Scientist: The target is a Knr4/Smi1-like domain-containing protein from an unclassified Paenibacillus: MVTWTTDYDEADIENVKMVEERLAIHFPQDYLNYTIKYQGGYPSPSNIMVDGRGSIQFICLLTFLAFDEFDILEKYNSVKKHIPSGLVPFGLGEDEHLFCFDYRSGSKPSVSLCKSDSDSGIEEVHVCNSFSELICKFY

The starting design is an 82-residue minibinder: GRPVLPRNLPEARATYLAFKELAEKVPGEPRREKAQRVAKNAKKVHNKYKAAIEAGAPEDDHQFYLRAMGVAVPKFQRVMAQ

The predicted pose of the binder on its target:
Amino acid sequence: MVTWTTDYDEADIENVKMVEERLAIHFPQDYLNYTIKYQGGYPSPSNIMVDGRGSIQFICLLTFLAFDEFDILEKYNSVKKHIPSGLVPFGLGEDEHLFCFDYRSGSKPSVSLCKSDSDSGIEEVHVCNSFSELICKFY
Amino acid sequence: GRPVLPRNLPEARATYLAFKELAEKVPGEPRREKAQRVAKNAKKVHNKYKAAIEAGAPEDDHQFYLRAMGVAVPKFQRVMAQ
Repeated sequence: MVTWTTDYDEADIENVKMVEERLAIHFPQDYLNYTIKYQGGYPSPSNIMVDGRGSIQFICLLTFLAFDEFDILEKYNSVKKHIPSGLVPFGLGEDEHLFCFDYRSGSKPSVSLCKSDSDSGIEEVHVCNSFSELICKFY
Repeated sequence: GRPVLPRNLPEARATYLAFKELAEKVPGEPRREKAQRVAKNAKKVHNKYKAAIEAGAPEDDHQFYLRAMGVAVPKFQRVMAQ
């Protein structure tokens, strides 16, 4: 069972709405049910086996308008030129990896893993079909 | 009462400075630390708003940061009322 620890206050629902409006997306409800309470939080256990990458540590959920290095909008704006259109980061992984919602197939996003490497085009790999499925993969 | 929401950069600055001063005077944890976190975040919002104005950013960006300050005001008031 995954437990989460966070040093952030719960997200303000208005801030979540502001982020959704700015990005022109709707975050999936299973993610919102979790991240409002645990924004910026880190899981235990935290490892995820990703096909083609091996074991990757999930570092933390990104935050809603904390305006620090873990802020969803700050992170999105820093990487948007380097990731495919339709991907929105929601979590930080080890080695500058980003866990992203992938909206390219519709309004119910799957989860992909991207490398935030400025030297080449971003490599991405499919992880699973939902945030809930992602949680089940922690070991 | 009705929260007084900042309408411009000077009012946003006055808002976060007031939060900082009031948070410092809160007796006891965890309420003092929580009030200080809200004040720190309001300062970050103010700094983003100031930077957007200085960069000549669109009005939509200005309104975004003012709205974020508006969320911080009732949040701070709730922490102080605990």

What does the site look like?

Colleague: The target offers hydrophobic M18, L65, F67 and L73 among charged residues, mostly acidic, including D9, D12, E14, E21 and E74. The binder meets them with its second and third helices. All structures and binding effects here are computed, not measured. Each step is compared with the reference, the best design so far.

Scientist: Take F to N at position 64, R to V at 67 and A to E at 68, in the third helix. F64 rests against target M18, R22, L65 and L73; R67 contacts M18 and pairs with E21; A68 grazes M18. Any predicted binding penalty?

Colleague: Yes, a large one, and no reliable complex emerges. Losing both an aromatic contact and a salt bridge could explain it, but the mutations can't be judged separately.

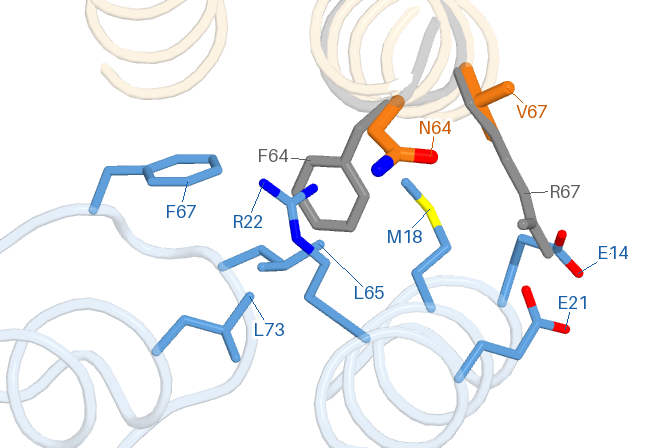
F to N at 64 and R to V at 67, overlaid on the reference pose near target M18, E21 and R22, with old side chains gray, new ones orange and target residues blue. These views use one predicted model apiece and draw its polar contacts as dashes; some don't hold up in repeat predictions, and the text doesn't count them.

Scientist: Good or bad for predicted binding: F to V at position 64 alone, replacing that same ring?

Colleague: Very bad. Valine keeps target M18, R22 and L65 and adds F67, but loses L73. The binder shifts, making some new contacts while breaking its salt bridges to D9 and E21. Valine is probably too small for this patch.

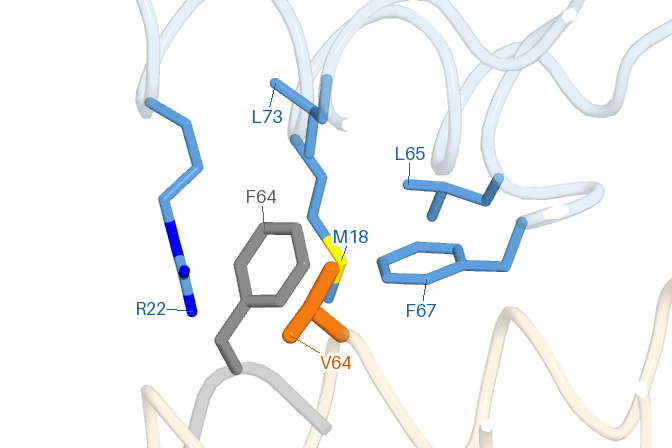
F to V at 64, with target M18, R22, L65, F67 and L73.

Scientist: In the second helix, K48 lies against target F67 and pairs with E74. Is the computed effect of K to L at position 48 positive, negative or null?

Colleague: Strongly negative, with no dependable placement of the binder. Lysine offers a hydrocarbon stem for the ring and a charged tip for the acid; leucine presumably can't do both jobs.

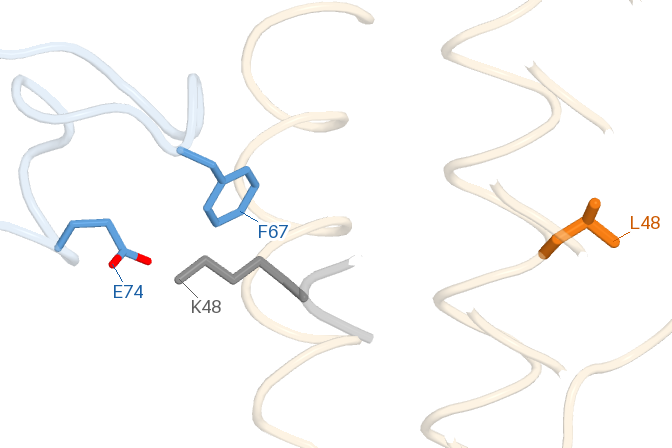
K to L at 48, overlaid on the reference pose beside target F67 and E74.

Scientist: Consider D to H at position 61, R to M at 67 and V to T at 71. D61 pairs with target R22, R67 contacts M18 and E21, and V71 sits against D12 and E14. Does predicted binding go down?

Colleague: Yes, sharply, and the binding mode is uncertain. Two charged partners disappear and a hydrophobic contact turns polar, so any of these could be responsible.

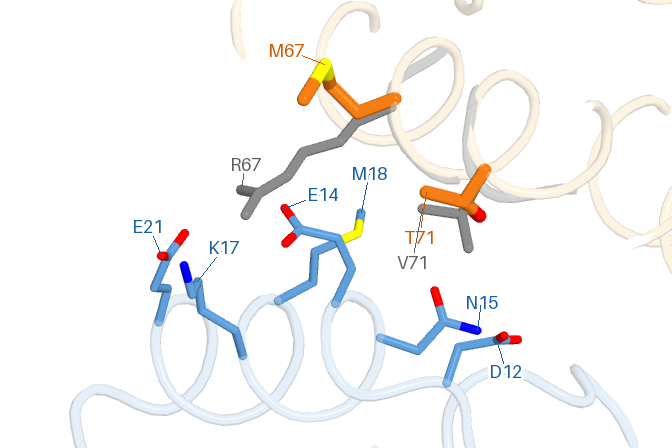
V to T at 71 and R to M at 67, overlaid on the reference pose near target D12, E14, M18 and E21.

Scientist: Is D to P at position 61 alone, at that salt bridge to target R22, a predicted gain or loss?

Colleague: Seemingly a heavy loss, without a trustworthy pose. Proline can't pair with arginine and may also disturb the third helix.

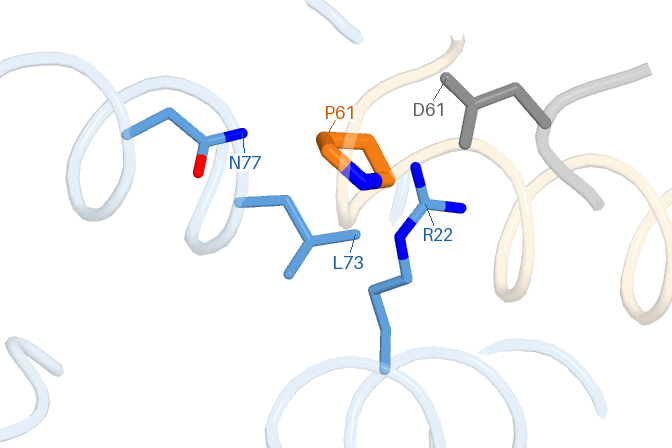
D to P at 61, overlaid on the reference pose near target R22, L73 and N77.

Scientist: Farther along that helix, K75 leans on target D12 and forms a salt bridge with it. How does modelled binding shift, if at all, with K to N at position 75?

Colleague: It shifts downward. Asparagine only brushes D12, and is probably too short and neutral for this acidic spot.

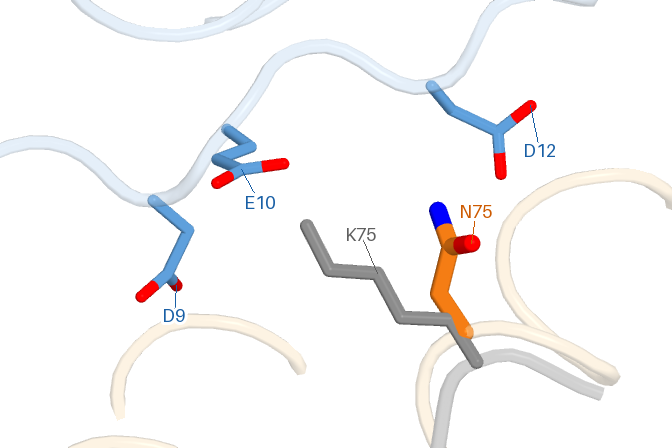
K to N at 75, with target D9, E10 and D12.

Scientist: Any predicted penalty from K to R at position 75, replacing the same partner of target D12?

Colleague: None; it's a bonus, and this becomes the reference. Arginine keeps the charge but only grazes D12 and N15, so its own contacts don't explain the gain. Elsewhere, binder N41 gains a hydrogen bond to the backbone of target L65.

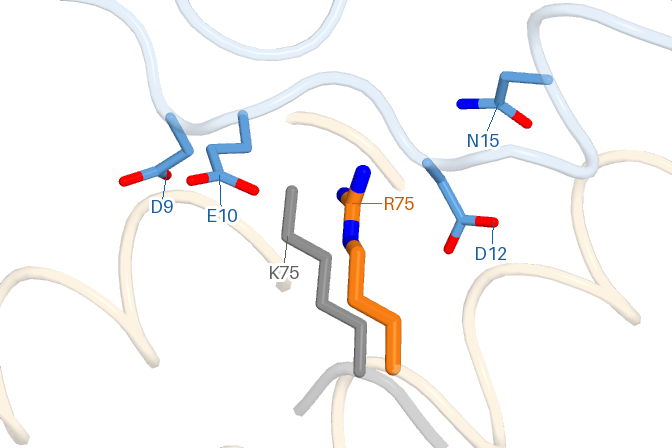
K to R at 75, with target D9, E10, D12 and N15.

Scientist: Take K to Y at position 44, F to Q at 64 and R to F at 67. Second-helix K44 skims target A66, F67 and D68; F64 covers the hydrophobic patch; R67 contacts M18 and now pairs with both E14 and E21. Good or bad in the prediction?

Colleague: Very bad, with no credible complex. The new rings apparently can't make up for the lost phenylalanine and charges, though no single cause is isolated.

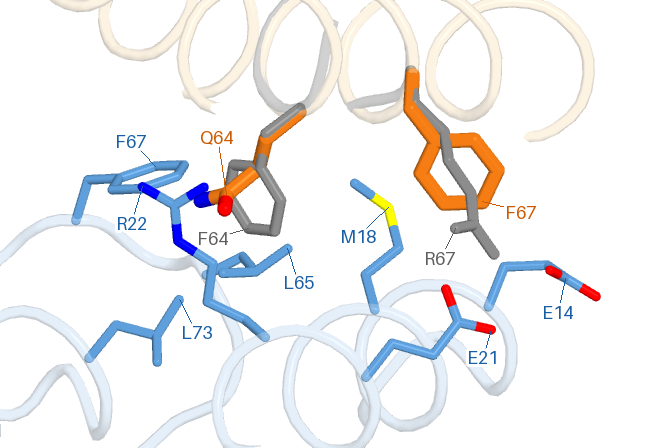
F to Q at 64 and R to F at 67, overlaid on the reference pose near target E14, M18, E21 and L65.

Scientist: Third-helix H62 has no lasting contact with the target. Is the computed effect of H to K at position 62 positive, negative or null?

Colleague: Essentially null, so the reference stays. Lysine finds no steady partner either, which suggests that extra positive charge does little here.

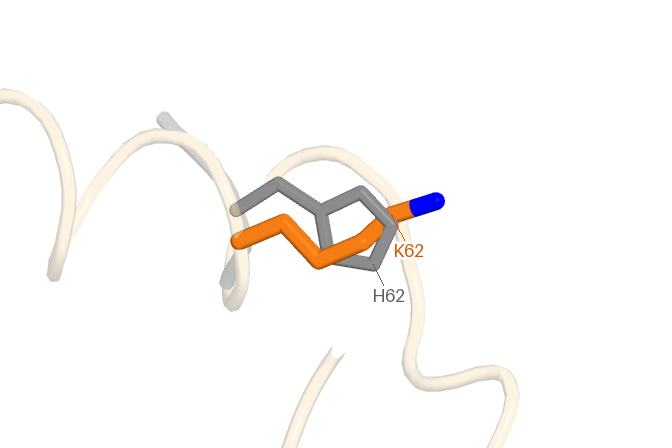
H to K at 62, with no target residue close enough to draw.

Scientist: Consider L to R at position 5, K to R at 44 and D to E at 60. L5, in a loop, has no steady target contact; K44 skims target A66, F67 and D68; third-helix D60 grazes R22. Does predicted binding go down?

Colleague: No, it goes up, and all three carry forward. R44 settles against target F67, and binder K34 gains contact with D9. R5 stays clear and E60 still just grazes R22. Arginine's flat tip suits an aromatic ring, making R44 a plausible contributor, but the credit belongs to the set.

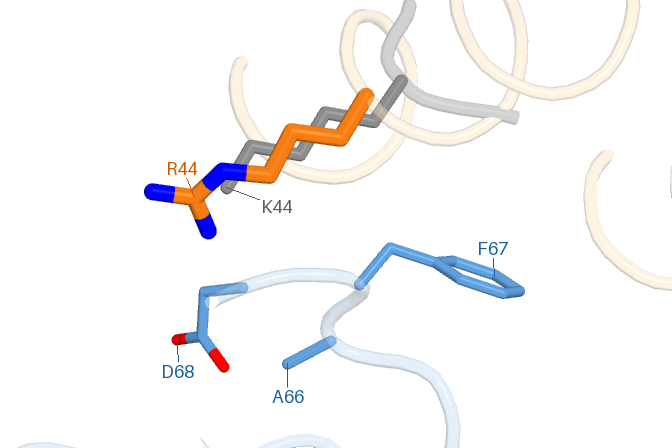
K to R at 44, with target A66, F67 and D68.

Scientist: Second-helix R37 forms a salt bridge with target D9. Is R to E at position 37 a predicted gain or loss?

Colleague: Seemingly a loss. Glutamate has no stable target contact, and the binder moves. Its R44 picks up target E74, but K48 loses E74 and R67 loses E14. An acid probably can't hold this end beside D9.

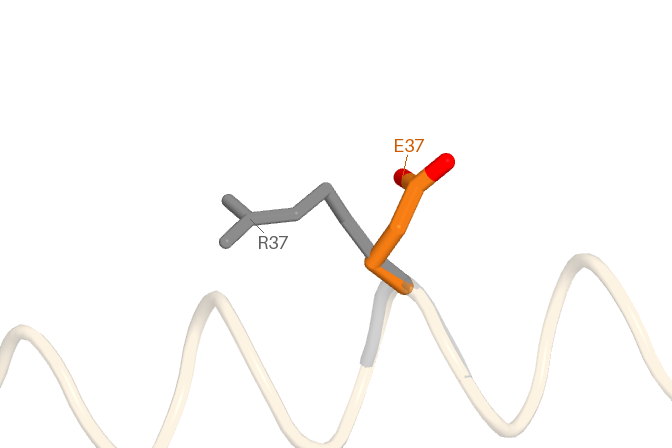
R to E at 37, with the old binder overlaid on the new pose and no target residue close enough to draw.

Scientist: In that helix, N41 now only brushes target L65, A66 and F67. How does modelled binding shift with N to V at position 41?

Colleague: It doesn't appreciably shift, and the reference stays. Valine nestles against A66 while binder K48 loses contact with F67, so the changes may cancel.

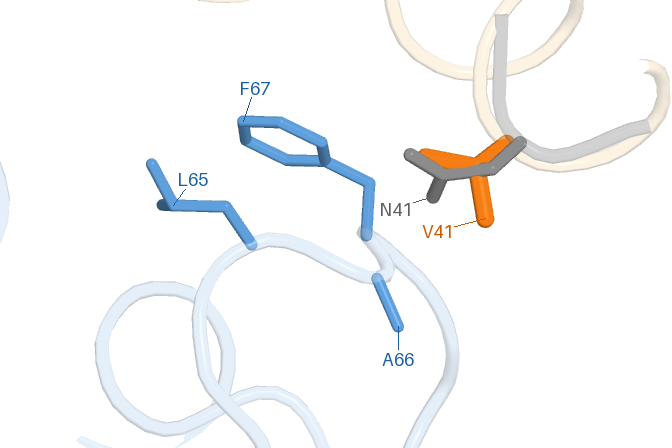
N to V at 41, with target L65, A66 and F67.

Scientist: Any predicted penalty from R to P at position 67, where arginine contacts target M18 and pairs with E14 and E21?

Colleague: Yes, a severe one, leaving no reliable pose. Proline can form neither salt bridge and likely distorts the helix; either could matter.

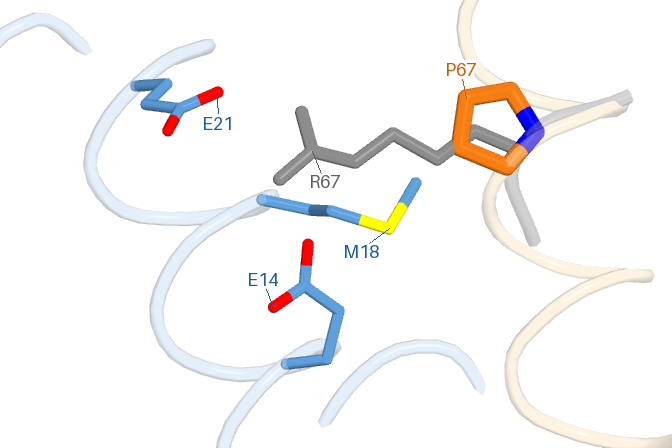
R to P at 67, overlaid on the reference pose near target E14, M18 and E21.

Scientist: Good or bad for computed binding: F to Y at position 64, where the ring rests on target M18, R22, L65 and L73?

Colleague: Bad. Tyrosine keeps all four and adds F67, but the binder shifts. Despite new contacts elsewhere, its R37 loses target D9 and its K48 loses E74. The patch seems to suit phenylalanine's size, without an added hydroxyl.

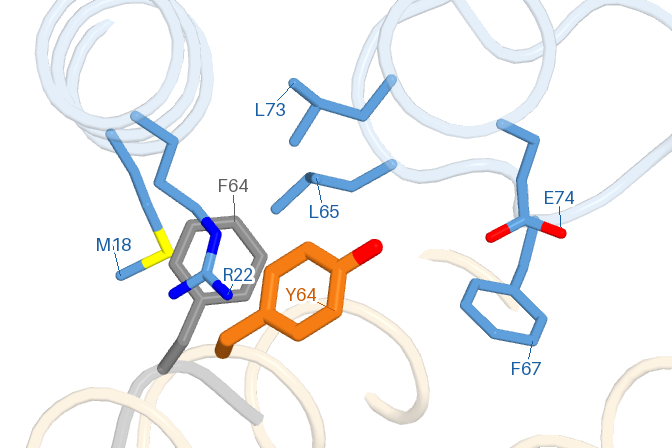
F to Y at 64, with target M18, R22, L65, F67, L73 and E74.

Scientist: Binder P74, in the third helix, makes no persistent target contact. Is the predicted effect of P to D at position 74 positive, negative or null?

Colleague: Positive, giving a new reference. Aspartate has no steady contact either, so the interface doesn't explain it. Removing proline may stabilize the helix carrying binder V71, R75 and R78.

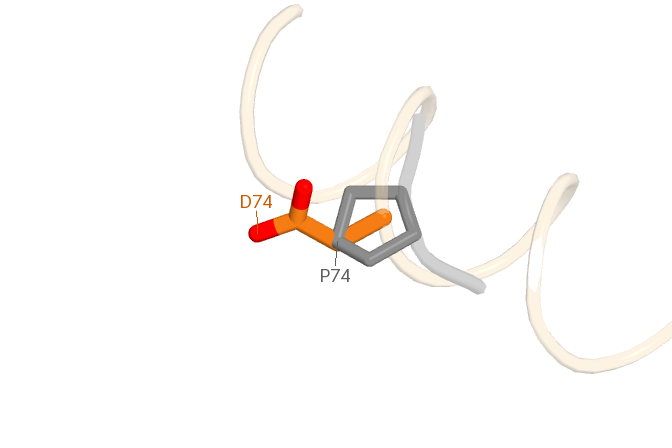
P to D at 74, with no target residue close enough to draw.

Scientist: Take R to L at position 44, K to E at 48 and R to A at 75. R44 now lies on target F67, pairs with D68 and hydrogen-bonds to A66's backbone; K48 contacts F67 and E74; R75 pairs with D12. Does predicted binding go down?

Colleague: Yes, steeply. L44 and E48 still touch F67, but the three salt bridges and the hydrogen bond vanish, and E48 sits near like-charged target E74. Covering F67 apparently isn't enough, though the blame can't be divided.

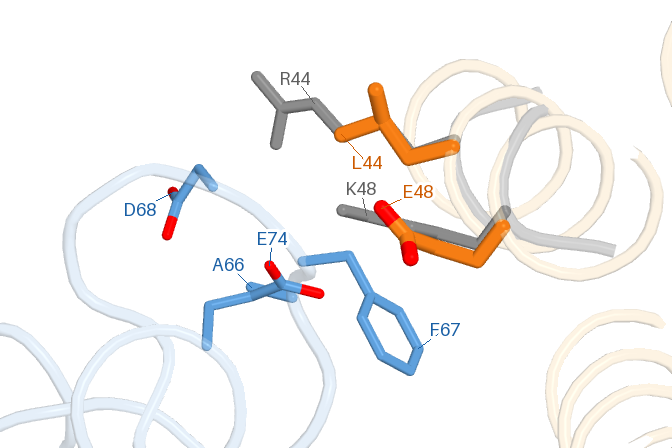
R to L at 44 and K to E at 48, with target A66, F67, D68 and E74.

Scientist: Which design is best overall?

Colleague: The one carrying R5, R44, E60, D74 and R75. It is predicted to bind far better than the start, with a confidently modelled interface: GRPVRPRNLPEARATYLAFKELAEKVPGEPRREKAQRVAKNAKRVHNKYKAAIEAGAPEEDHQFYLRAMGVAVDRFQRVMAQ

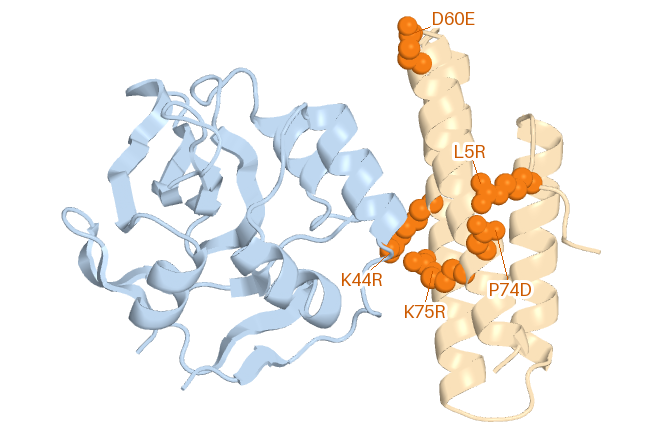
The whole final complex, with the target pale blue, the binder pale orange and side chains that differ from the start as orange spheres.

Scientist: What does this target want from a binder?

Colleague: The predictions favor a hydrophobic center ringed by complementary charges. Binder F64 fits target M18, R22, L65 and L73, while binder V45, Y65, R44 and K48 surround target F67, and V71 rests on D12 and E14.

Long, positive side chains meet the target's acids: R37 with D9, R44 with D68, K48 with E74, R67 with E14 and E21, and R75 and R78 with D12. Binder D61 supplies the acid for target R22. Positions 41 and 62 tolerate the substitutions tried.

The predictions argue against shrinking F64 or adding a hydroxyl to it, removing or reversing those charges, and placing proline at binder positions 61, 67 or 74.